The target was 2-amino-4-hydroxy-6-hydroxymethyldihydropteridine pyrophosphokinase from Sutterellaceae.

Target sequence: MKKAFVALGANLGNPVEMLHAALDDMRALPGVEVLRVSRFYRTSPVDSSGPDYVNAVASVTFEGTPEAFLHELQAIEERRGRVRPAGVHNAPRTLDLDLLEVEGEVRSTAFLTLPHPRMTERLFVLVPLRDVAPDWRAPNGERAAELIEAVRRADATQKIEPLEATEASEAVDSDDPRDER

Starting minibinder sequence: MFRRLTDEDLDRLAEELTEPYERGMPPEEMKARLRRVLERYGEENFRRLQAHIRYPGLRRLFSEVIEEVRAEAQ

The predicted pose of the binder on its target:
């Protein structure tokens, strides 16, 4: 059993439903257990040409190698991301799953870098990571809170805010007058 | 035409295919191996072997190989 963090992101269709579906797909993998899931957050894309993302981080345990686990995550991405017909060059992706860190494991191959090389530069990773692992430390010893402050000072373009609880629950109740069901 | 593989044969082949997947062999290289298995053992054995694979992602690569081979034959 190996402990890991997985970052989840989606920006098309109903991204909250997509993240719940991806979490369920992960729970269905043999030897995988989802331990904790962060709050869901809305984030803005840097280039502002695509829709906002919904992001989260999950802590998990899995059996087997980190490489096999990454393969399974990528298979989920492909299955979920291929809901639309092919042929659109610049279509935004529908699901991203990133293996951030596996406890006790280091990789620096073309297929897999652990810890993820950009996790300490991204608010959409650091903010939800703090929810599931408040005692987490980067390799240099810094806590997520310290890194969040540093990123905010260095890069004002990263916007992140938590979703309201009703938005994150994927309440598909059609009683809302604004719902065109 | 193709000898029906035993369960022991299928377990051994499944292990041989799973090991490089567990080491992170890229999907296209995995599919090249799967094509050779399909050619050597036939589609019936290939689908039975697919059922012995414990990784859903690797089982999906089996399906992709079948789809690609069928498309090429048309």
């Amino acid at each position: 059993m190996k402990k890991a963090f997985v970052a989840l992101g989606a920006n098309l269709g109903n991204p909250v439903e997509m993240l719940h579906a991806a979490l369920d797909d992960m729970r269905a993998l043999p030897g995988v257990e989802v331990l904790r899931v962060s709050r869901f957050y809305r984030t803005s894309p840097v280039d502002s040409s695509g829709p906002d993302y919904v992001n989260a981080v999950a802590s998990v345990t899995f059996e087997g190698t980190p490489e096999a686990f990454l393969h399974e995550l990528q298979a989920i991405e492909e299955r979920r991301g291929r809901v639309r017909p092919a042929g659109v060059h610049n279509a935004p992706r529908t699901l991203d799953l990133d293996l951030l860190e596996v406890e006790g494991e280091v990789r620096s191959t073309a297929f897999l870098t652990l810890p993820h090389p950009r996790m300490t530069e991204r608010l959409f990773v650091l903010v939800p990571l703090r929810d599931v692992a408040p005692d987490w430390r980067a390799p240099n010893g810094e806590r997520a809170a310290e890194l969040i402050e540093a990123v905010r000072r260095a890069d004002a373009t990263q916007k992140i805010e938590p979703l309201e609880a009703t938005e994150a629950s994927e309440a598909v109740d059609s009683d809302d007058p604004r719902d065109e069901r | 035409m193709f000898r029906r593989l035993t369960d022991e044969d299928l377990d051994r082949l499944a292990e041989e295919l799973t090991e490089p997947y567990e080491r992170g062999m890229p999907p296209e290289e995995m599919k090249a191996r799967l094509r050779r298995v399909l050619e050597r053992y036939g589609e019936e054995n290939f689908r039975r072997l697919q059922a012995h694979i414990r990784y859903p992602g690797l089982r999906r690569l089996f399906s992709e190989v079948i789809e690609e081979v069928r498309a090429e034959a048309q």

All structures and binding effects described here came from computation rather than measurement.

The first candidate carried arginine in place of Glu64, in helix 4 of the binder, and its predicted binding was stronger. The original glutamate had only grazed the target's Glu78, whereas the arginine formed a salt bridge with it. The gain probably came from exchanging a negative charge near that carboxylate for a side chain able to pair with it. This candidate became the parent, the best design so far and the basis for the next replacement.

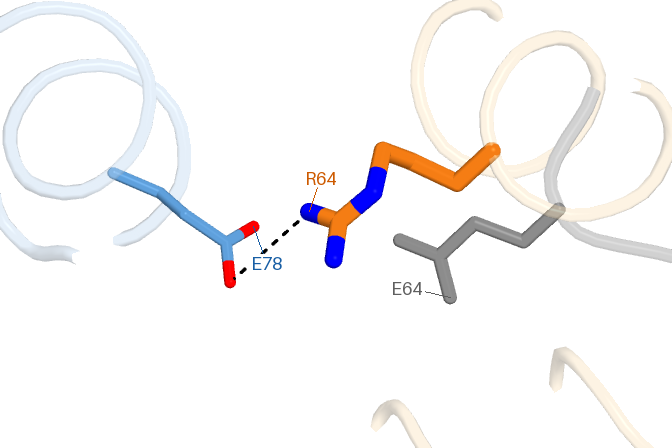
Arginine in place of binder Glu64 near target Glu78, with the old side chain in gray, the new one in orange and the target residue in blue. Each close-up shows one of several predicted models, with close polar atoms joined by dashes; the text goes by what most predictions agree on, which may be fewer bonds.

Isoleucine in place of Leu34, in the binder's helix 2, was computed to be favorable. Neither residue kept a consistent contact with the target, but new contacts appeared elsewhere: binder Pro56 rested against target Leu29, and binder Arg60 formed a salt bridge with target Glu78. Isoleucine branches closer to the backbone than leucine does, so it may have adjusted the binder's internal packing and with it the placement of helix 4. Ile34 was carried forward with Arg64.

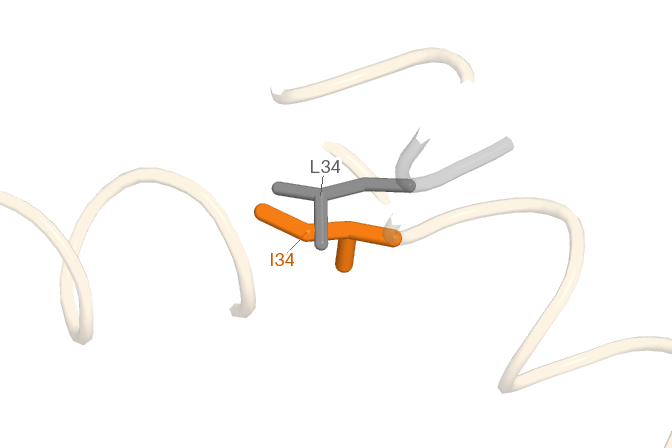
Isoleucine in place of binder Leu34, with no target residue near enough to be drawn.

With alanine in place of Gly24, in a binder loop, predicted binding was much weaker. The glycine had only brushed the target's Glu67, His71 and Phe111. Alanine made fuller contact with Glu67 and Phe111, but the binder's Pro27 lost its packing against target His71. Even a methyl group may have been enough to displace a closely fitted loop, or the turn may have needed backbone angles that glycine adopts most easily. The parent kept Gly24.

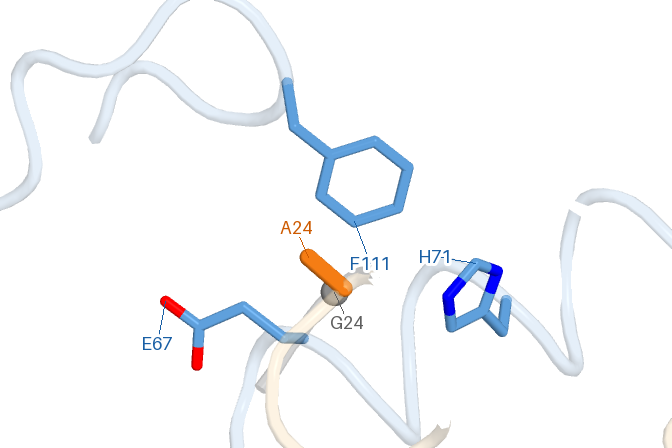
Alanine in place of binder Gly24, shown with target Glu67, His71 and Phe111.

Tyrosine in place of Pro27, in helix 2 of the binder, was predicted to weaken binding greatly. The proline had lain against target His71, and the tyrosine candidate could not be placed reliably on the target. Its contacts were therefore unknown, although a large aromatic side chain might plausibly fail to fit where the compact proline ring had sat. The replacement was dropped.

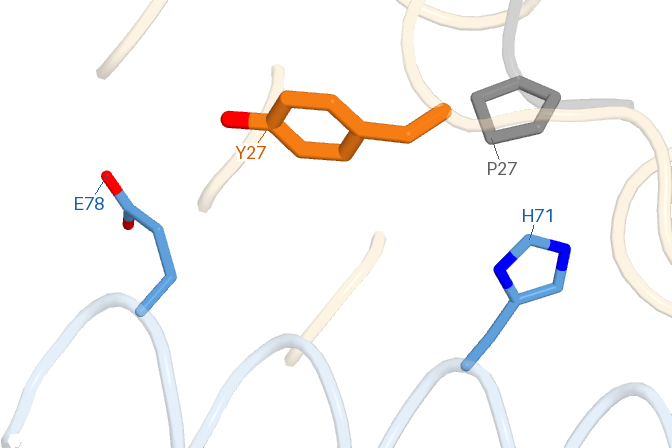
Tyrosine in place of binder Pro27, shown with target His71 and Glu78.

The next candidate had lysine in place of Pro56, in the binder's helix 4, a replacement computed to be strongly unfavorable. Proline had nestled against Leu29 and Pro30 in a target loop. Lysine kept the Pro30 contact, hydrogen-bonded to the backbone of target Ala28 and used its own backbone to bond with target Glu72, but it no longer met Leu29. The added hydrogen bonds apparently did not repay the loss of a rigid, nonpolar ring that suited both this patch and the start of a helix. The parent was unchanged.

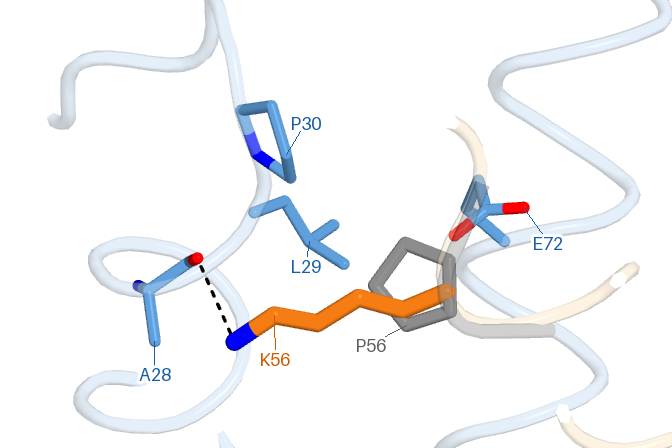
Lysine in place of binder Pro56, shown with target Ala28, Leu29, Pro30 and Glu72.

Alanine in place of the binder's Pro56 also made predicted binding much weaker. Where proline had covered target Leu29 and Pro30, alanine gave no dependable model of the complex. Since alanine is small and uncharged, the length and charge of lysine were unlikely to be the whole explanation for the previous result. Both candidates pointed to the shape or stiffness of proline itself, which was retained.

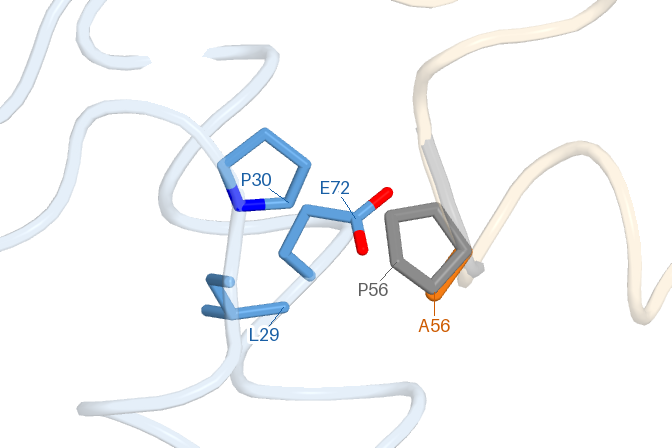
Alanine in place of binder Pro56, laid onto the parent's pose beside target Leu29, Pro30 and Glu72.

Glutamine in place of Arg64, in helix 4 of the binder, left predicted binding essentially unchanged. Arginine had formed a salt bridge with target Glu78, but it also lay near the positive charge of target Arg82. Glutamine hydrogen-bonded to Glu78 without that repulsion, so the loss and the relief may have balanced. Taken with the starting glutamate, this suggested that the position needed a hydrogen-bond donor for Glu78 more than it needed a positive charge. Arg64 stayed in the parent.

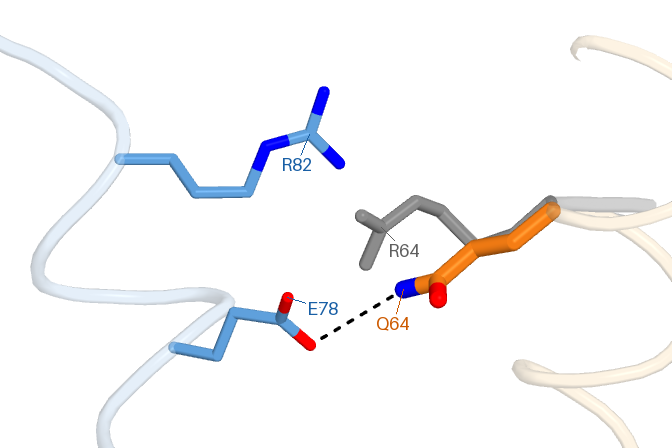
Glutamine in place of binder Arg64, shown with target Glu78 and Arg82.

A candidate with tyrosine in place of Met25, in the loop after the binder's first helix, was predicted to bind much more weakly. Both residues made the same hydrogen bond from their backbone to target His71, so the contacts did not explain the difference. One possibility was that the stiff aromatic ring fitted within the binder less well than flexible methionine. Met25 was kept.

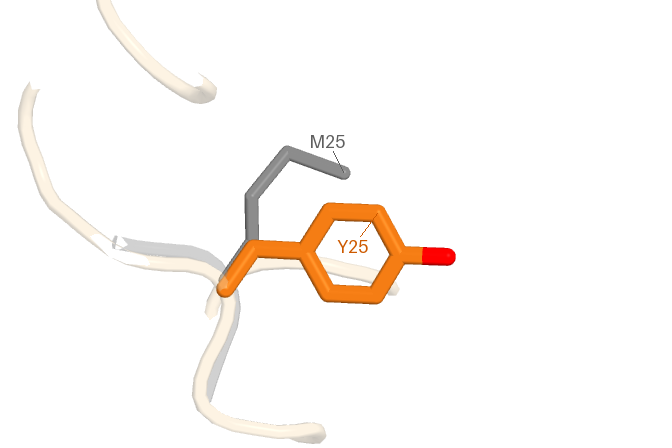
Tyrosine in place of binder Met25, with no target residue close enough to appear.

Histidine in place of Tyr21, in the binder's helix 1, was computed to be highly unfavorable. The tyrosine had pressed against target His71 and Glu72, hydrogen-bonded to Glu72 and bonded through its backbone to His71. With histidine, no trustworthy bound arrangement emerged. Although histidine is also aromatic and can donate a hydrogen bond, it is shorter and more polar, and it probably could not supply the same combination of reach and packing. The candidate was set aside.

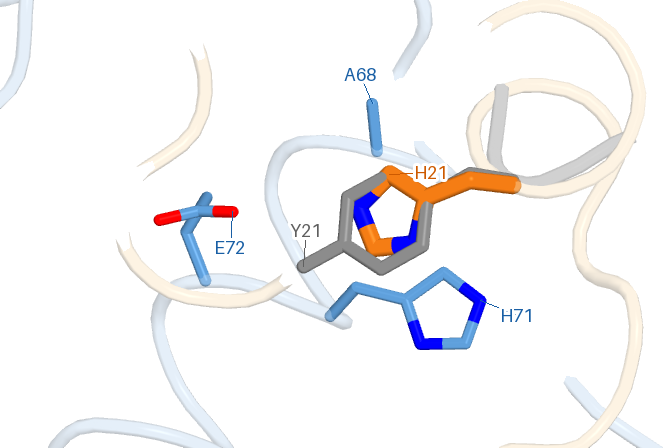
Histidine in place of binder Tyr21, laid onto the parent's pose beside target Ala68, His71 and Glu72.

When glutamate stood in place of the binder's Tyr21, predicted binding was again far weaker. The position of this candidate on the target was also uncertain. Glutamate lacks both the ring that had lain against target His71 and Glu72 and the hydroxyl suited to bonding with Glu72, and in the parent's arrangement it would have brought a negative charge toward that acidic residue. Tyr21 remained.

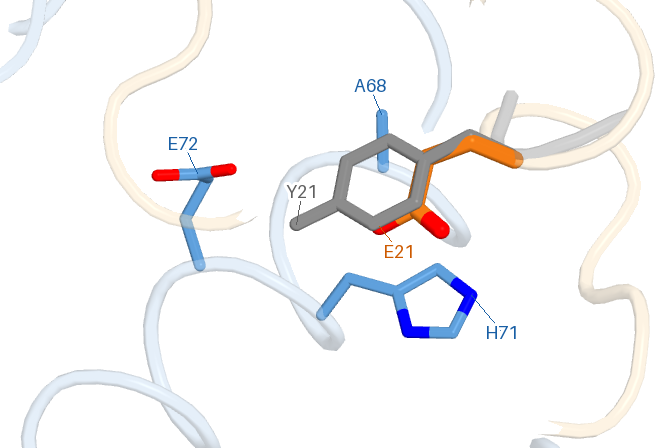
Glutamate in place of binder Tyr21, superimposed on the parent's pose with target Ala68, His71 and Glu72.

Glutamine in place of Arg60, in helix 4 of the binder, was predicted to strengthen binding greatly. Arginine had formed a salt bridge with target Glu78 while lying against target Arg79. Glutamine hydrogen-bonded to both, settled against target Ala75 and bonded to that residue's backbone as well. Farther along the helix, binder Arg64 now leaned on target Arg82, and the binder's Glu67 gained a salt bridge with the same arginine.

A neutral amide can both donate and accept hydrogen bonds, which probably suited a surface where acidic and basic residues sat side by side. The shorter side chain may also have let the helix seat more closely. This candidate became the parent, carrying Gln60 along with Ile34 and Arg64.

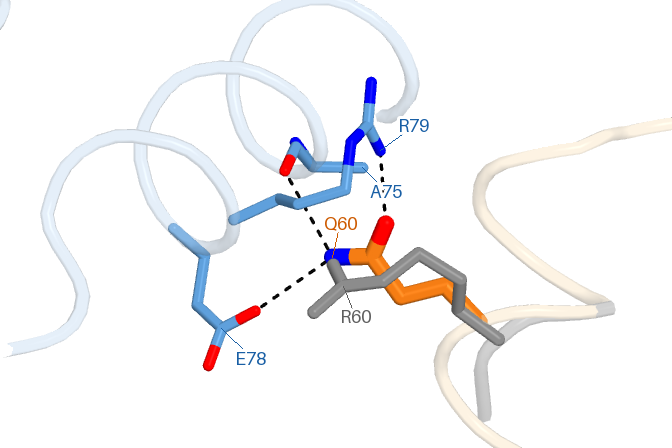
Glutamine in place of binder Arg60, shown with target Ala75, Glu78 and Arg79.

In the new parent, glutamate in place of Pro56 was computed to be very unfavorable. The packing against target Leu29 and Pro30 disappeared, and the glutamate found no lasting partner. The binder also shifted on the target, and its Gln60 lost the hydrogen bond to target Arg79. This suggested that the proline helped to position helix 4 for contacts beyond its own. The replacement was not kept.

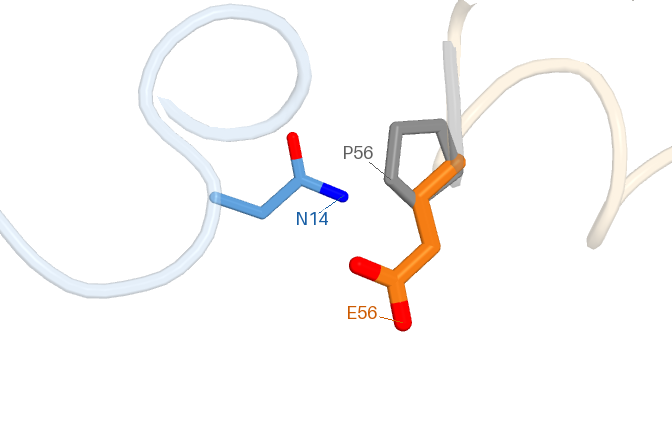
Glutamate in place of binder Pro56, with the parent laid onto the new pose and target Asn14 drawn.

Histidine in place of Leu58, in the binder's helix 4, gave much weaker predicted binding. Leucine had made only glancing contact with target Glu72, yet the histidine candidate could not be positioned with any certainty. So slight a contact did not account for the loss. Leucine may instead have supported the binder's own hydrophobic packing, a role that a polar ring would fill poorly. The parent retained Leu58.

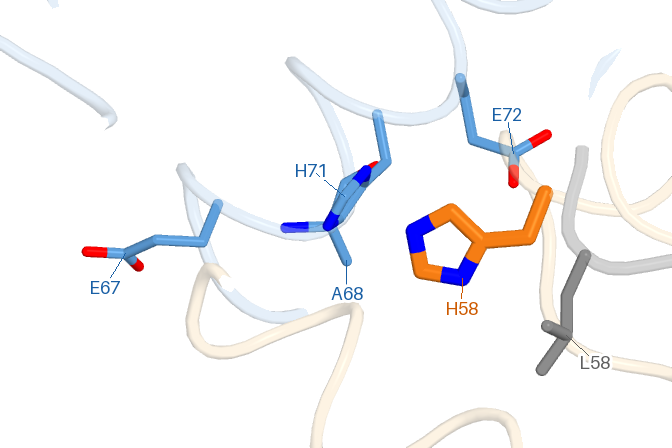
Histidine in place of binder Leu58, laid onto the parent's pose beside target Glu67, Ala68, His71 and Glu72.

Aspartate in place of the binder's Pro56 was predicted to weaken binding, though less severely than glutamate had. Aspartate stayed against target Leu29 and made a hydrogen bond from its backbone to target Glu72, but it lost target Pro30 and put its negative charge close to Glu72. Repulsion may have contributed, but the feature shared by all the replacements at this position was removal of the proline ring. Pro56 again stayed.

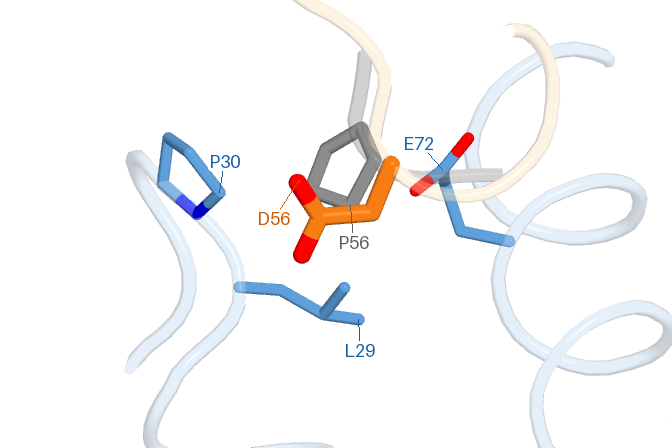
Aspartate in place of binder Pro56, shown with target Leu29, Pro30 and Glu72.

Alanine in place of the binder's Gly24, now in the parent containing Gln60, was computed to be unfavorable, by a smaller margin than before. Alanine again packed against target Glu67 and Phe111, which glycine had only skimmed. This time no contact was lost elsewhere, so the earlier loss at binder Pro27 could not be the full explanation. A need for glycine's backbone freedom in this loop would fit both results. The parent was left as it was.

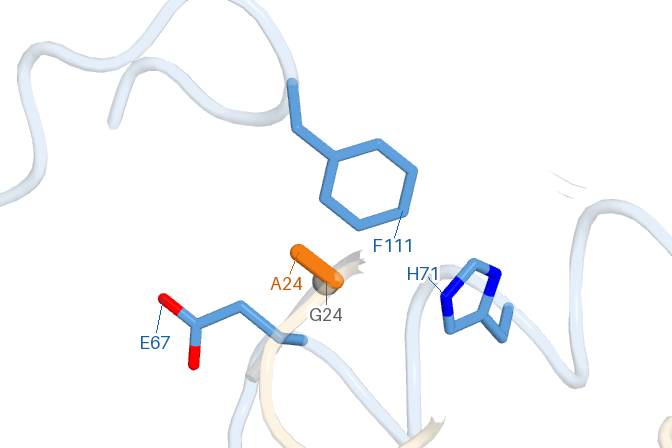
Alanine in place of binder Gly24, beside target Glu67, His71 and Phe111.

The best design overall combined isoleucine in place of Leu34, glutamine in place of Arg60 and arginine in place of Glu64. Its predicted binding was much stronger than that of the starting design, and its interface was modelled with confidence.

Final sequence: MFRRLTDEDLDRLAEELTEPYERGMPPEEMKARIRRVLERYGEENFRRLQAHIRYPGLRQLFSRVIEEVRAEAQ

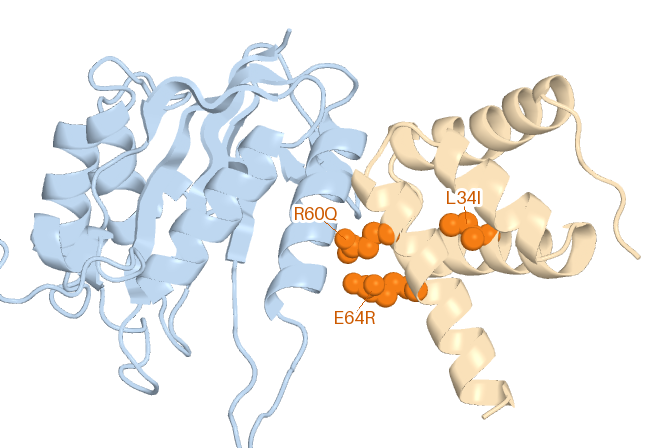
The whole final complex, with the target in pale blue, the binder in pale orange and the side chains that differ from the start as orange spheres.

The predictions favored a binder that fitted closely around the target's His71 and Glu72. Binder Tyr21 supplied an aromatic ring and a hydrogen bond, Pro27 offered a compact surface to His71, and Tyr55, which was never varied, covered target Ala68 and Glu72. The backbones of binder Glu22, Met25 and Gly57 bonded to target Thr65, His71 and Glu72, respectively. Against the target's nonpolar Leu29 and Pro30, proline at binder position 56 was preferred to every alternative tried.

Along the target's charged stretch of Glu78, Arg79 and Arg82, the predictions favored neutral glutamine over arginine at binder position 60, and a hydrogen-bond donor, arginine or glutamine, at position 64, with binder Glu67 pairing with Arg82. They also favored Gly24, Met25, Ile34 and Leu58 in the binder, although these made little or no side-chain contact with the target. The changes to avoid were added bulk at binder positions 24, 25 and 27, a shorter polar residue at 21, histidine at 58, an acid at 64 and the loss of Pro56, even when its replacement offered new hydrogen bonds.